# Antibody Fv mutants against the Cyclic-phosphate processing Receiver domain-containing protein

Target sequence: MIIWLDDLRDPKDYGYPDALWFKTSQKFMDFLDNRSKFYRYVTEWHFDNDLGEGSEMEGYDCLLALEEKLVYGKLPVHDAKLYVHTSNPSAAQKFMLAKESFLKYRITILRNNY

Starting Fv sequence: VH: QVQLQESGPGLVKPSETLSLTCTVSGFTFSYLRYHWVRQAPGKGLEWLGVIIGTRRRYYNTPFTSRLTISVDTSKNQFSLKLSSVTAADTAVYYCARKRGAGIAHWGQGTLVTVSS VL: EIVLTQSPDFQSVTPKEKVTITCRASQSVGTDLHWYQQKPDQSPKLLIKHASTLQSGIPSRFSGSGSGTDFTLTINSLEAEDAATYYCQQTFSELNTFGQGTKLEIK

All structures and effects described here were computed predictions, evaluated at the interface rather than measured.

## The light chain near D50, S90 and K94

Mutant 1 combined L:T53K and L:T91S (H: and L: mark the heavy and light chains, target residues have no prefix, and each chain is numbered sequentially). L:T53 had no stable target contact, and L:T91 made a backbone hydrogen bond to K94. The mutant came out ahead in the prediction and became the reference, the design on which further mutations were built. L:K53 formed a salt bridge with D50, while L:S91 only grazed K94. The added charge pair was a plausible cause, though neither mutation was tested alone here.

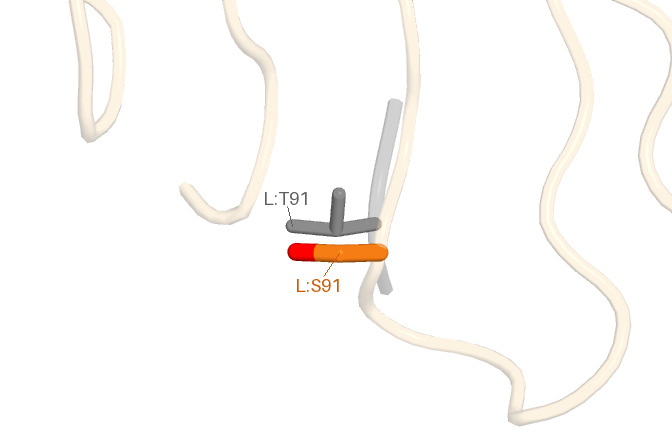
L:T91S is shown with the old side chain gray and the new one orange; target residues, blue in other close-ups, are too distant to appear. The close-ups each come from a single predicted structure, whose polar contacts are dashed; only those that persist from model to model count as bonds in the text.

Mutant 2 paired L:G30Y with the reversion L:S91T. The old residues had only brushed S90 and K94, respectively. It scored below the reference and was dropped. L:Y30 packed against P89 and S90, L:T91 regained its backbone bond, and L:D32 gained a hydrogen bond to S90, while L:F92 lost its packing against K94. These contacts did not readily explain the decline.

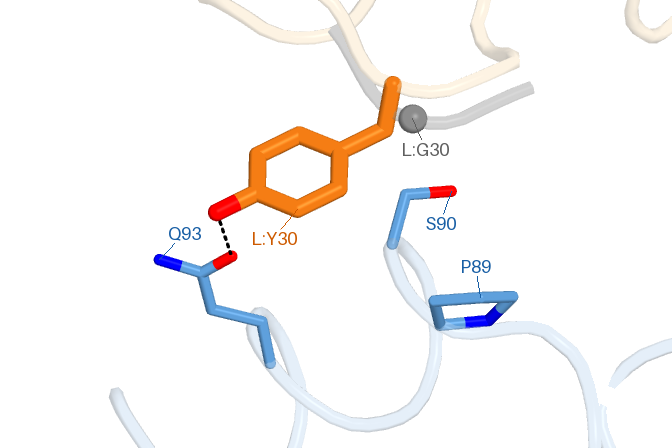
L:G30Y is shown with target P89, S90 and Q93.

Mutant 3, L:D32T, replaced an aspartate that formed a salt bridge with K94. The predicted effect was negative, so the aspartate stayed. Threonine made only slight contact with S90 and, being neutral, probably could not make up for the lost attraction to the lysine.

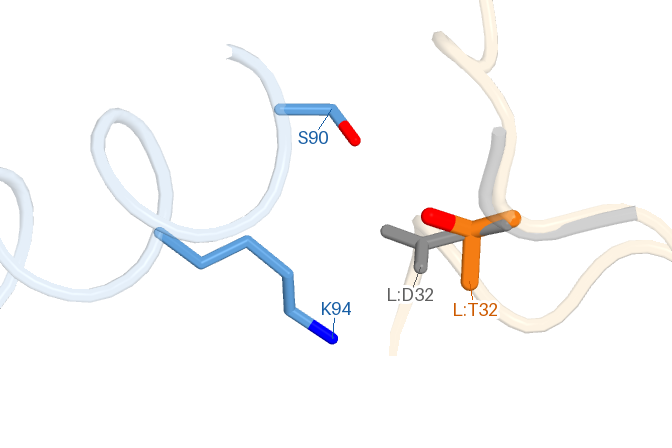
L:D32T is shown beside target S90 and K94.

## The acidic patch and neighboring helices

Mutant 4 carried H:K98H and L:F92L. H:K98 had formed salt bridges with E58 and D61, and L:F92 had lain against S90, Q93 and K94. The mutant was predicted to bind far worse and was discarded. Both replacements made only marginal contacts. Histidine is shorter than lysine and mostly uncharged, and leucine offers less surface than phenylalanine, so either could have contributed.

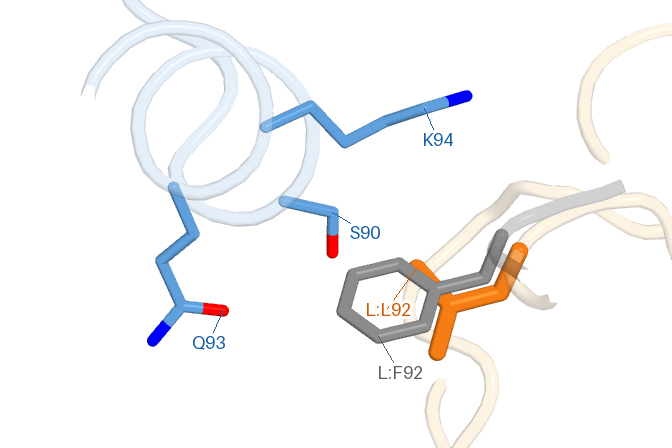
L:F92L is shown with target S90, Q93 and K94.

Mutant 5 combined H:Y31F, H:R55I, H:R99K and L:G30Y. H:Y31 had packed against M29, A65 and E68, and H:R55 had paired with E68 and leaned on Y72. H:R99 had bridged to E56 and hydrogen-bonded to the E53 backbone, while L:G30 had scarcely reached S90. This mutant scored above the reference and replaced it.

H:F31 now lay against M57, L64, A65 and E68. H:I55 covered E68, V71 and Y72 with a backbone bond to E68, and its neighbor H:T54 gained hydrogen bonds to E68 and Y72. H:K99 kept only packing against E56, while L:Y30 rested on P89 and S90 and hydrogen-bonded to Q93. Better nonpolar fit along the helix may have outweighed the lost salt bridges, but no single mutation could be credited.

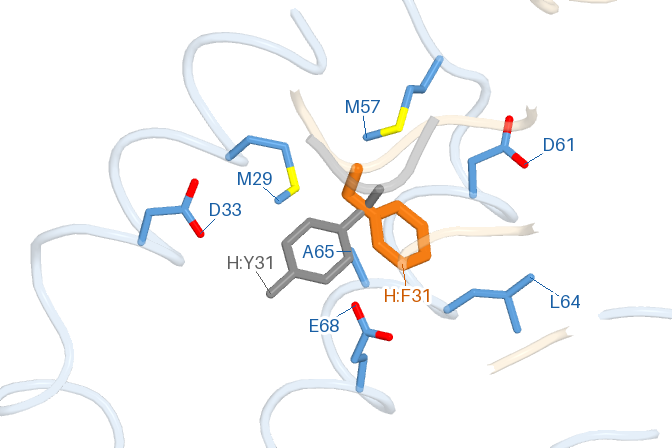
H:Y31F is shown among target residues including M29, M57, L64, A65 and E68.

Mutant 6 introduced L:Y30T, L:S91R, L:F92V and L:E94R. L:Y30 had contacted P89, S90 and Q93, L:S91 and L:F92 had made backbone bonds to K94, and L:E94 had grazed Y60. It came out far behind in the prediction and was not kept. The pose shifted, with L:R91 bridging to E58 and D61 and L:R94 to E67. L:T30 made little contact, L:V92 bonded to Y60 through its backbone, and H:F31 left M57, L64 and A65. The new charge pairs apparently did not repay the disrupted packing.

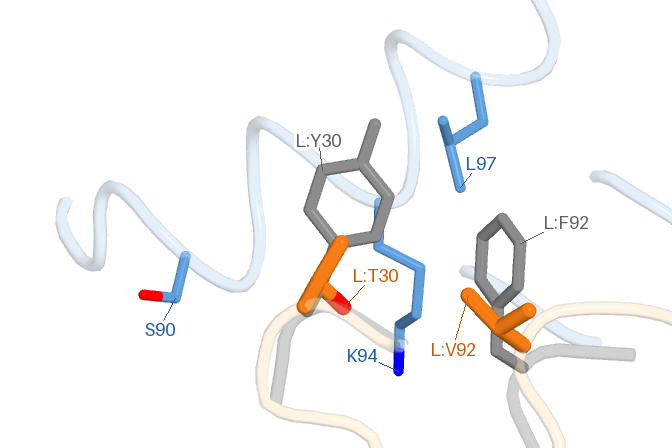
L:Y30T and L:F92V are shown near target S90, K94 and L97, with the old binder overlaid on the new pose.

## CDR-H3 and the target loop around E56

Mutant 7 comprised H:R97A, H:A101V, L:Y30L and L:F92L. H:R97 had paired with E56, H:A101 had brushed E58, and both light-chain aromatics had packed around S90. The predicted effect was negative, and the reference stood. H:V101 gained packing against E58, but H:A97 lost the salt bridge, L:L30 lacked the Q93 hydrogen bond, and L:L92 hardly reached the target. Together the losses probably exceeded the gain.

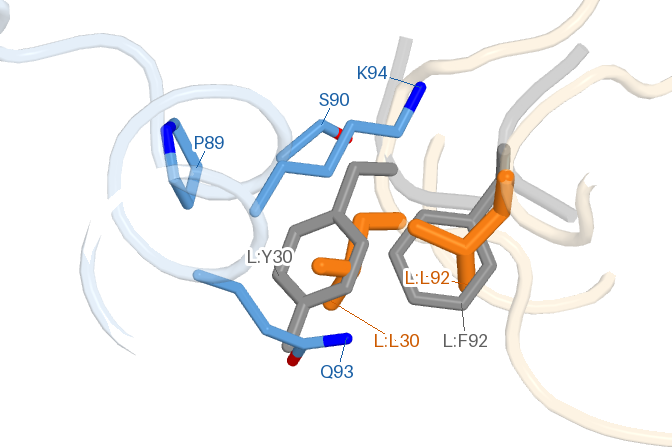
L:Y30L and L:F92L are shown with target P89, S90, Q93 and K94.

Mutant 8 joined H:K98N and L:K53T. H:K98 had bridged to E58 and D61, and L:K53 to D50. Predicted to bind worse, the mutant was set aside. H:N98 only skimmed E56 and L:T53 had no lasting contact, although H:K99 gained a bond to the E53 backbone. Removing positive charges that faced carboxylates was the likely cost.

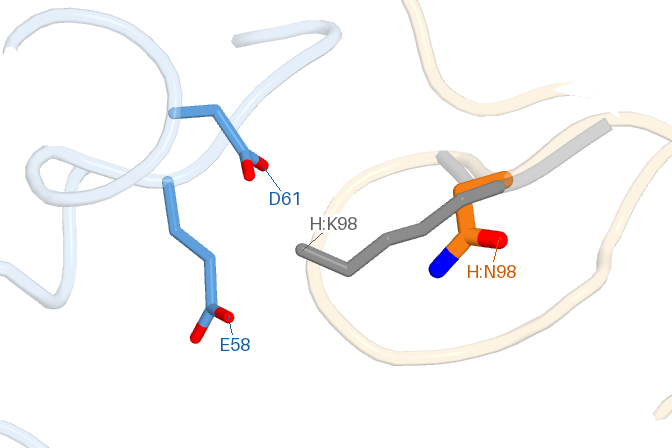
H:K98N is shown with target E58 and D61.

Mutant 9 carried H:F27L, H:G100L, L:D32E and L:K49E. H:F27 had grazed E56, and H:G100 had shared a backbone-to-backbone hydrogen bond with it. L:D32 had engaged S90 and K94, and L:K49 had paired with E53. The set scored below the reference and was dropped. H:L100 packed against G52, E53, S55 and M57 but lacked the backbone bond. L:E32 kept S90 but lost the K94 bridge, and H:L27 and L:E49 made no stable contacts. The added packing seemed a poor exchange for those polar interactions.

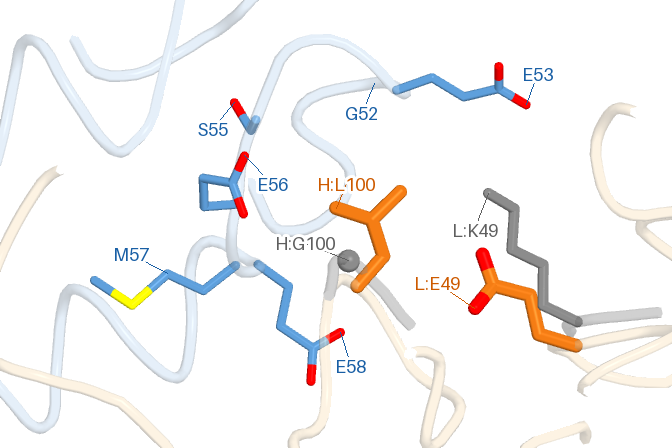
H:G100L and L:K49E are shown along target G52, E53 and S55 through E58.

## The helical surfaces around E68 and S90

Mutant 10 paired H:G53R with L:Y30L. H:G53 had lightly touched E68, and L:Y30 had contacted P89, S90 and Q93. The predicted effect was strongly negative, and neither mutation was kept. H:R53 bridged to E68 but sat near the like charge of K69, and H:F31 lost its packing against M57, L64 and A65. L:L30 gave up P89 and the Q93 hydrogen bond. Crowding and repulsion from the arginine may have added to the loss of the tyrosine.

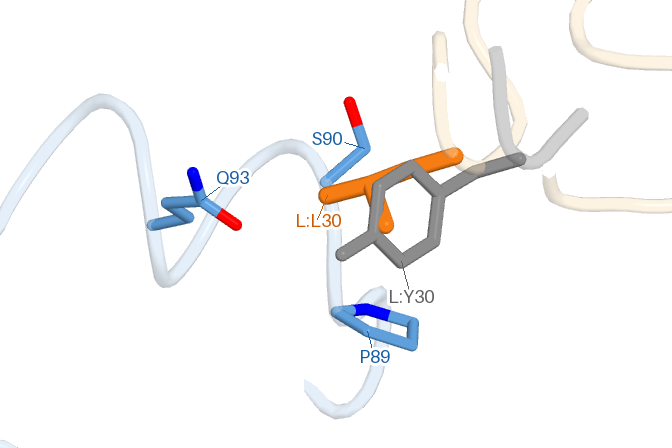
L:Y30L is shown beside target P89, S90 and Q93.

Mutant 11 was L:S91T alone, at a residue with a backbone bond to K94. It scored about level with the reference, which kept its serine. Threonine made the same bond, although H:I55 lost its backbone bond to E68. A contact made through the main chain probably tolerated either small side chain.

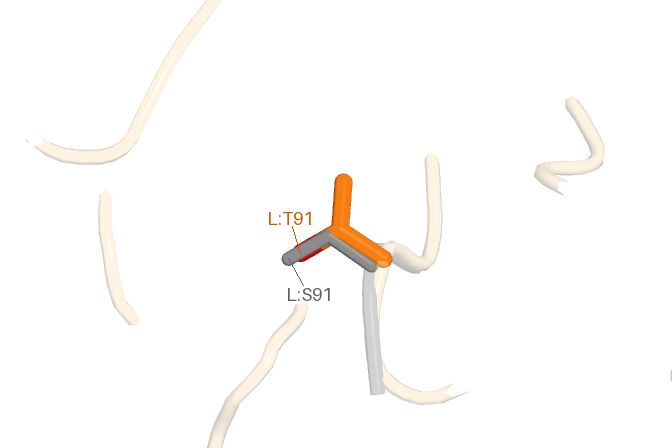
L:S91T is shown with no target residue near enough to draw.

Mutant 12, H:R33E, reversed the charge of a residue salt-bridged to D61. It was predicted to bind far worse and was rejected. The pose moved, H:E33 merely brushed Y60, H:L32 left M57, and H:T54 lost its bonds to E68. Repulsion from the acidic surface likely unsettled the wider interface.

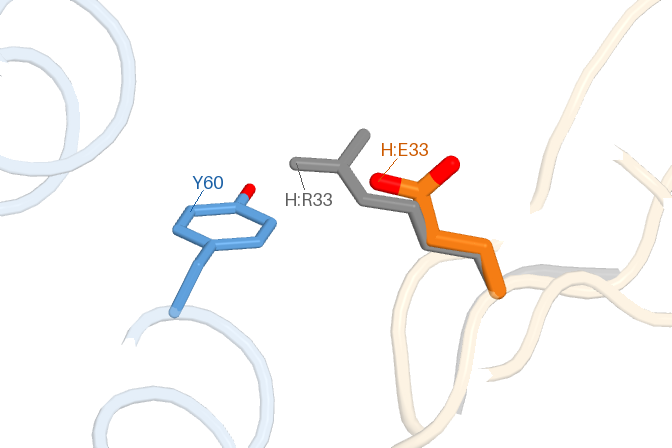
H:R33E is shown near target Y60, with the old binder overlaid on the new pose.

Mutant 13 combined H:F31V, L:Y30W, L:D32Y and L:E94R. H:F31 had packed against M57, L64, A65 and E68, L:Y30 and L:D32 had engaged the stretch from P89 to K94, and L:E94 had grazed Y60. The mutant fell far behind in the prediction and was discarded. It could not be placed reliably on the target, so no contacts were available to explain the loss.

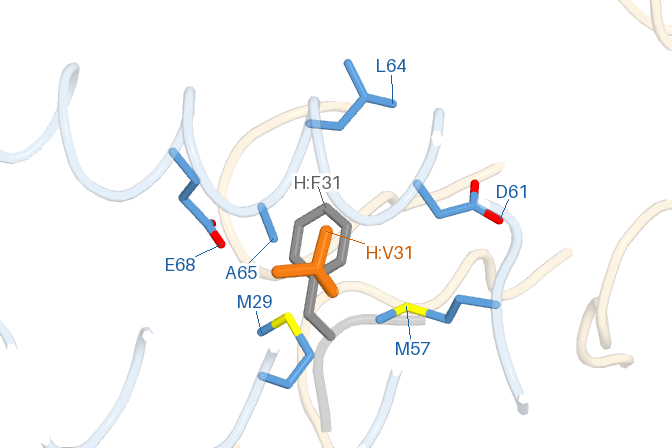
H:F31V is shown with target M29, M57, D61, L64, A65 and E68.

Mutant 14, L:Y30R, replaced the tyrosine that covered P89 and S90 and hydrogen-bonded to Q93. It scored below the reference, so the tyrosine remained. Arginine preserved the S90 and Q93 contacts but missed P89, and L:F92 lost its packing against S90. A flat ring with a polar tip probably fitted this surface better than a flexible, charged chain.

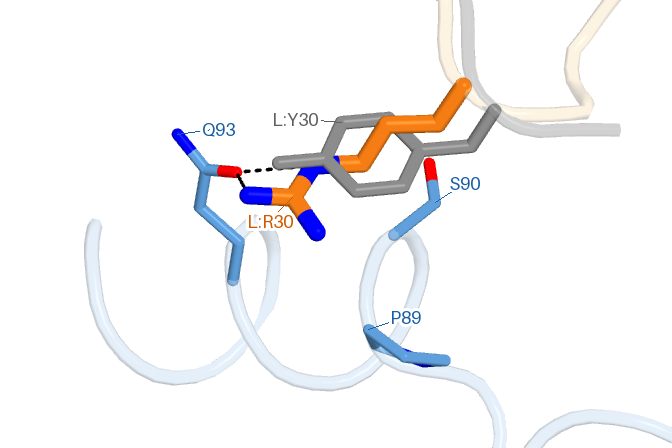
L:Y30R is shown with target P89, S90 and Q93.

## The heavy chain from E56 to Y72

Mutant 15 introduced H:I52P, H:I55L, H:R97K and H:G100A. H:I52 had brushed L64, H:I55 had covered E68, V71 and Y72, and H:R97 and H:G100 had both bonded to E56. The predicted effect was large and negative, and the reference was unchanged. Each replacement kept its predecessor's contacts, while H:R56 lost packing against L64 and H:T54 gained some against E68. Such small differences did not explain the drop, though proline or the loss of glycine might have strained a loop.

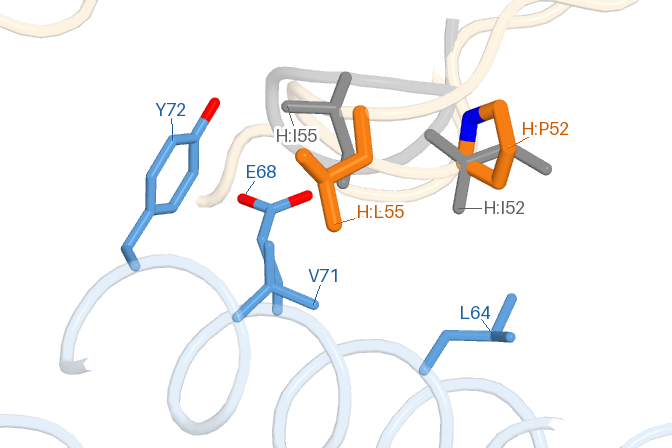
H:I55L and H:I52P are shown with target L64, E68, V71 and Y72.

Mutant 16, H:L32G, removed a side chain that packed against M57. It came out ahead in the prediction and became the reference. H:G32 scarcely touched M57, and H:I55 lost its backbone bond to E68, so the contacts did not account for the gain. Glycine may have let the loop settle more easily around H:F31 and H:R33.

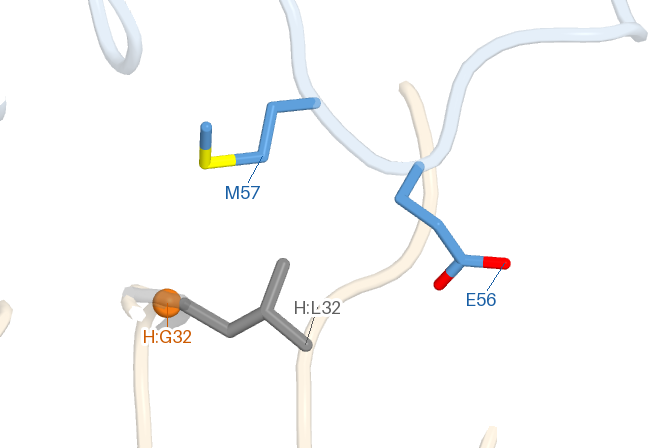
H:L32G is shown beside target E56 and M57.

## The whole interface

Mutant 16 was the best design overall and was predicted to bind far better than the start. It carried H:Y31F, H:L32G, H:R55I, H:R99K, L:G30Y, L:T53K and L:T91S.

Final sequence: VH: QVQLQESGPGLVKPSETLSLTCTVSGFTFSFGRYHWVRQAPGKGLEWLGVIIGTIRRYYNTPFTSRLTISVDTSKNQFSLKLSSVTAADTAVYYCARKKGAGIAHWGQGTLVTVSS VL: EIVLTQSPDFQSVTPKEKVTITCRASQSVYTDLHWYQQKPDQSPKLLIKHASKLQSGIPSRFSGSGSGTDFTLTINSLEAEDAATYYCQQSFSELNTFGQGTKLEIK

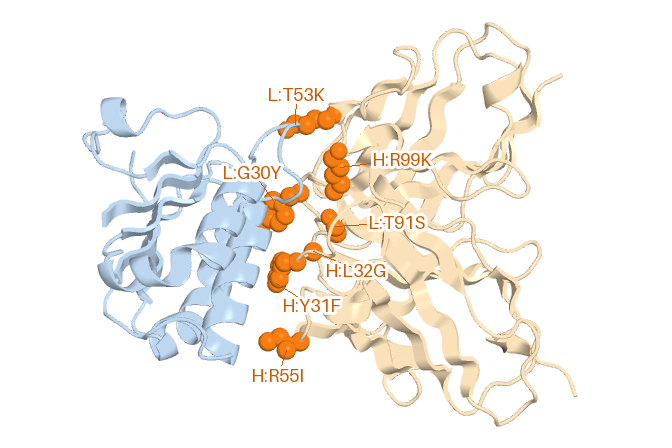
The final complex is shown with the target pale blue, the binder pale orange and the side chains that differ from the start as orange spheres.

The predictions favored positive side chains placed opposite the target's carboxylates: H:R33 at D61, H:K98 at E58 and D61, H:R97 at E56, H:R56 at E67, L:K49 at E53 and L:K53 at D50. At K94 they favored the reverse pairing, with aspartate L:D32. The preferred designs also laid nonpolar H:F31 and H:I55 along the helical face from L64 to Y72, supported by hydrogen bonds from H:T54, and set aromatic L:Y30 and L:F92 around S90. Small residues suited other sites: glycine at H:32, serine or threonine at L:91 and, less certainly, glycine at H:53 and H:100.

The predictions disfavored removing or reversing the paired charges around D61 and K94, and combinations that shrank the contacting aromatics. They also argued against adding arginine merely because the target is acidic, since mutants that gained salt bridges while displacing H:F31 from its packing scored far below the reference.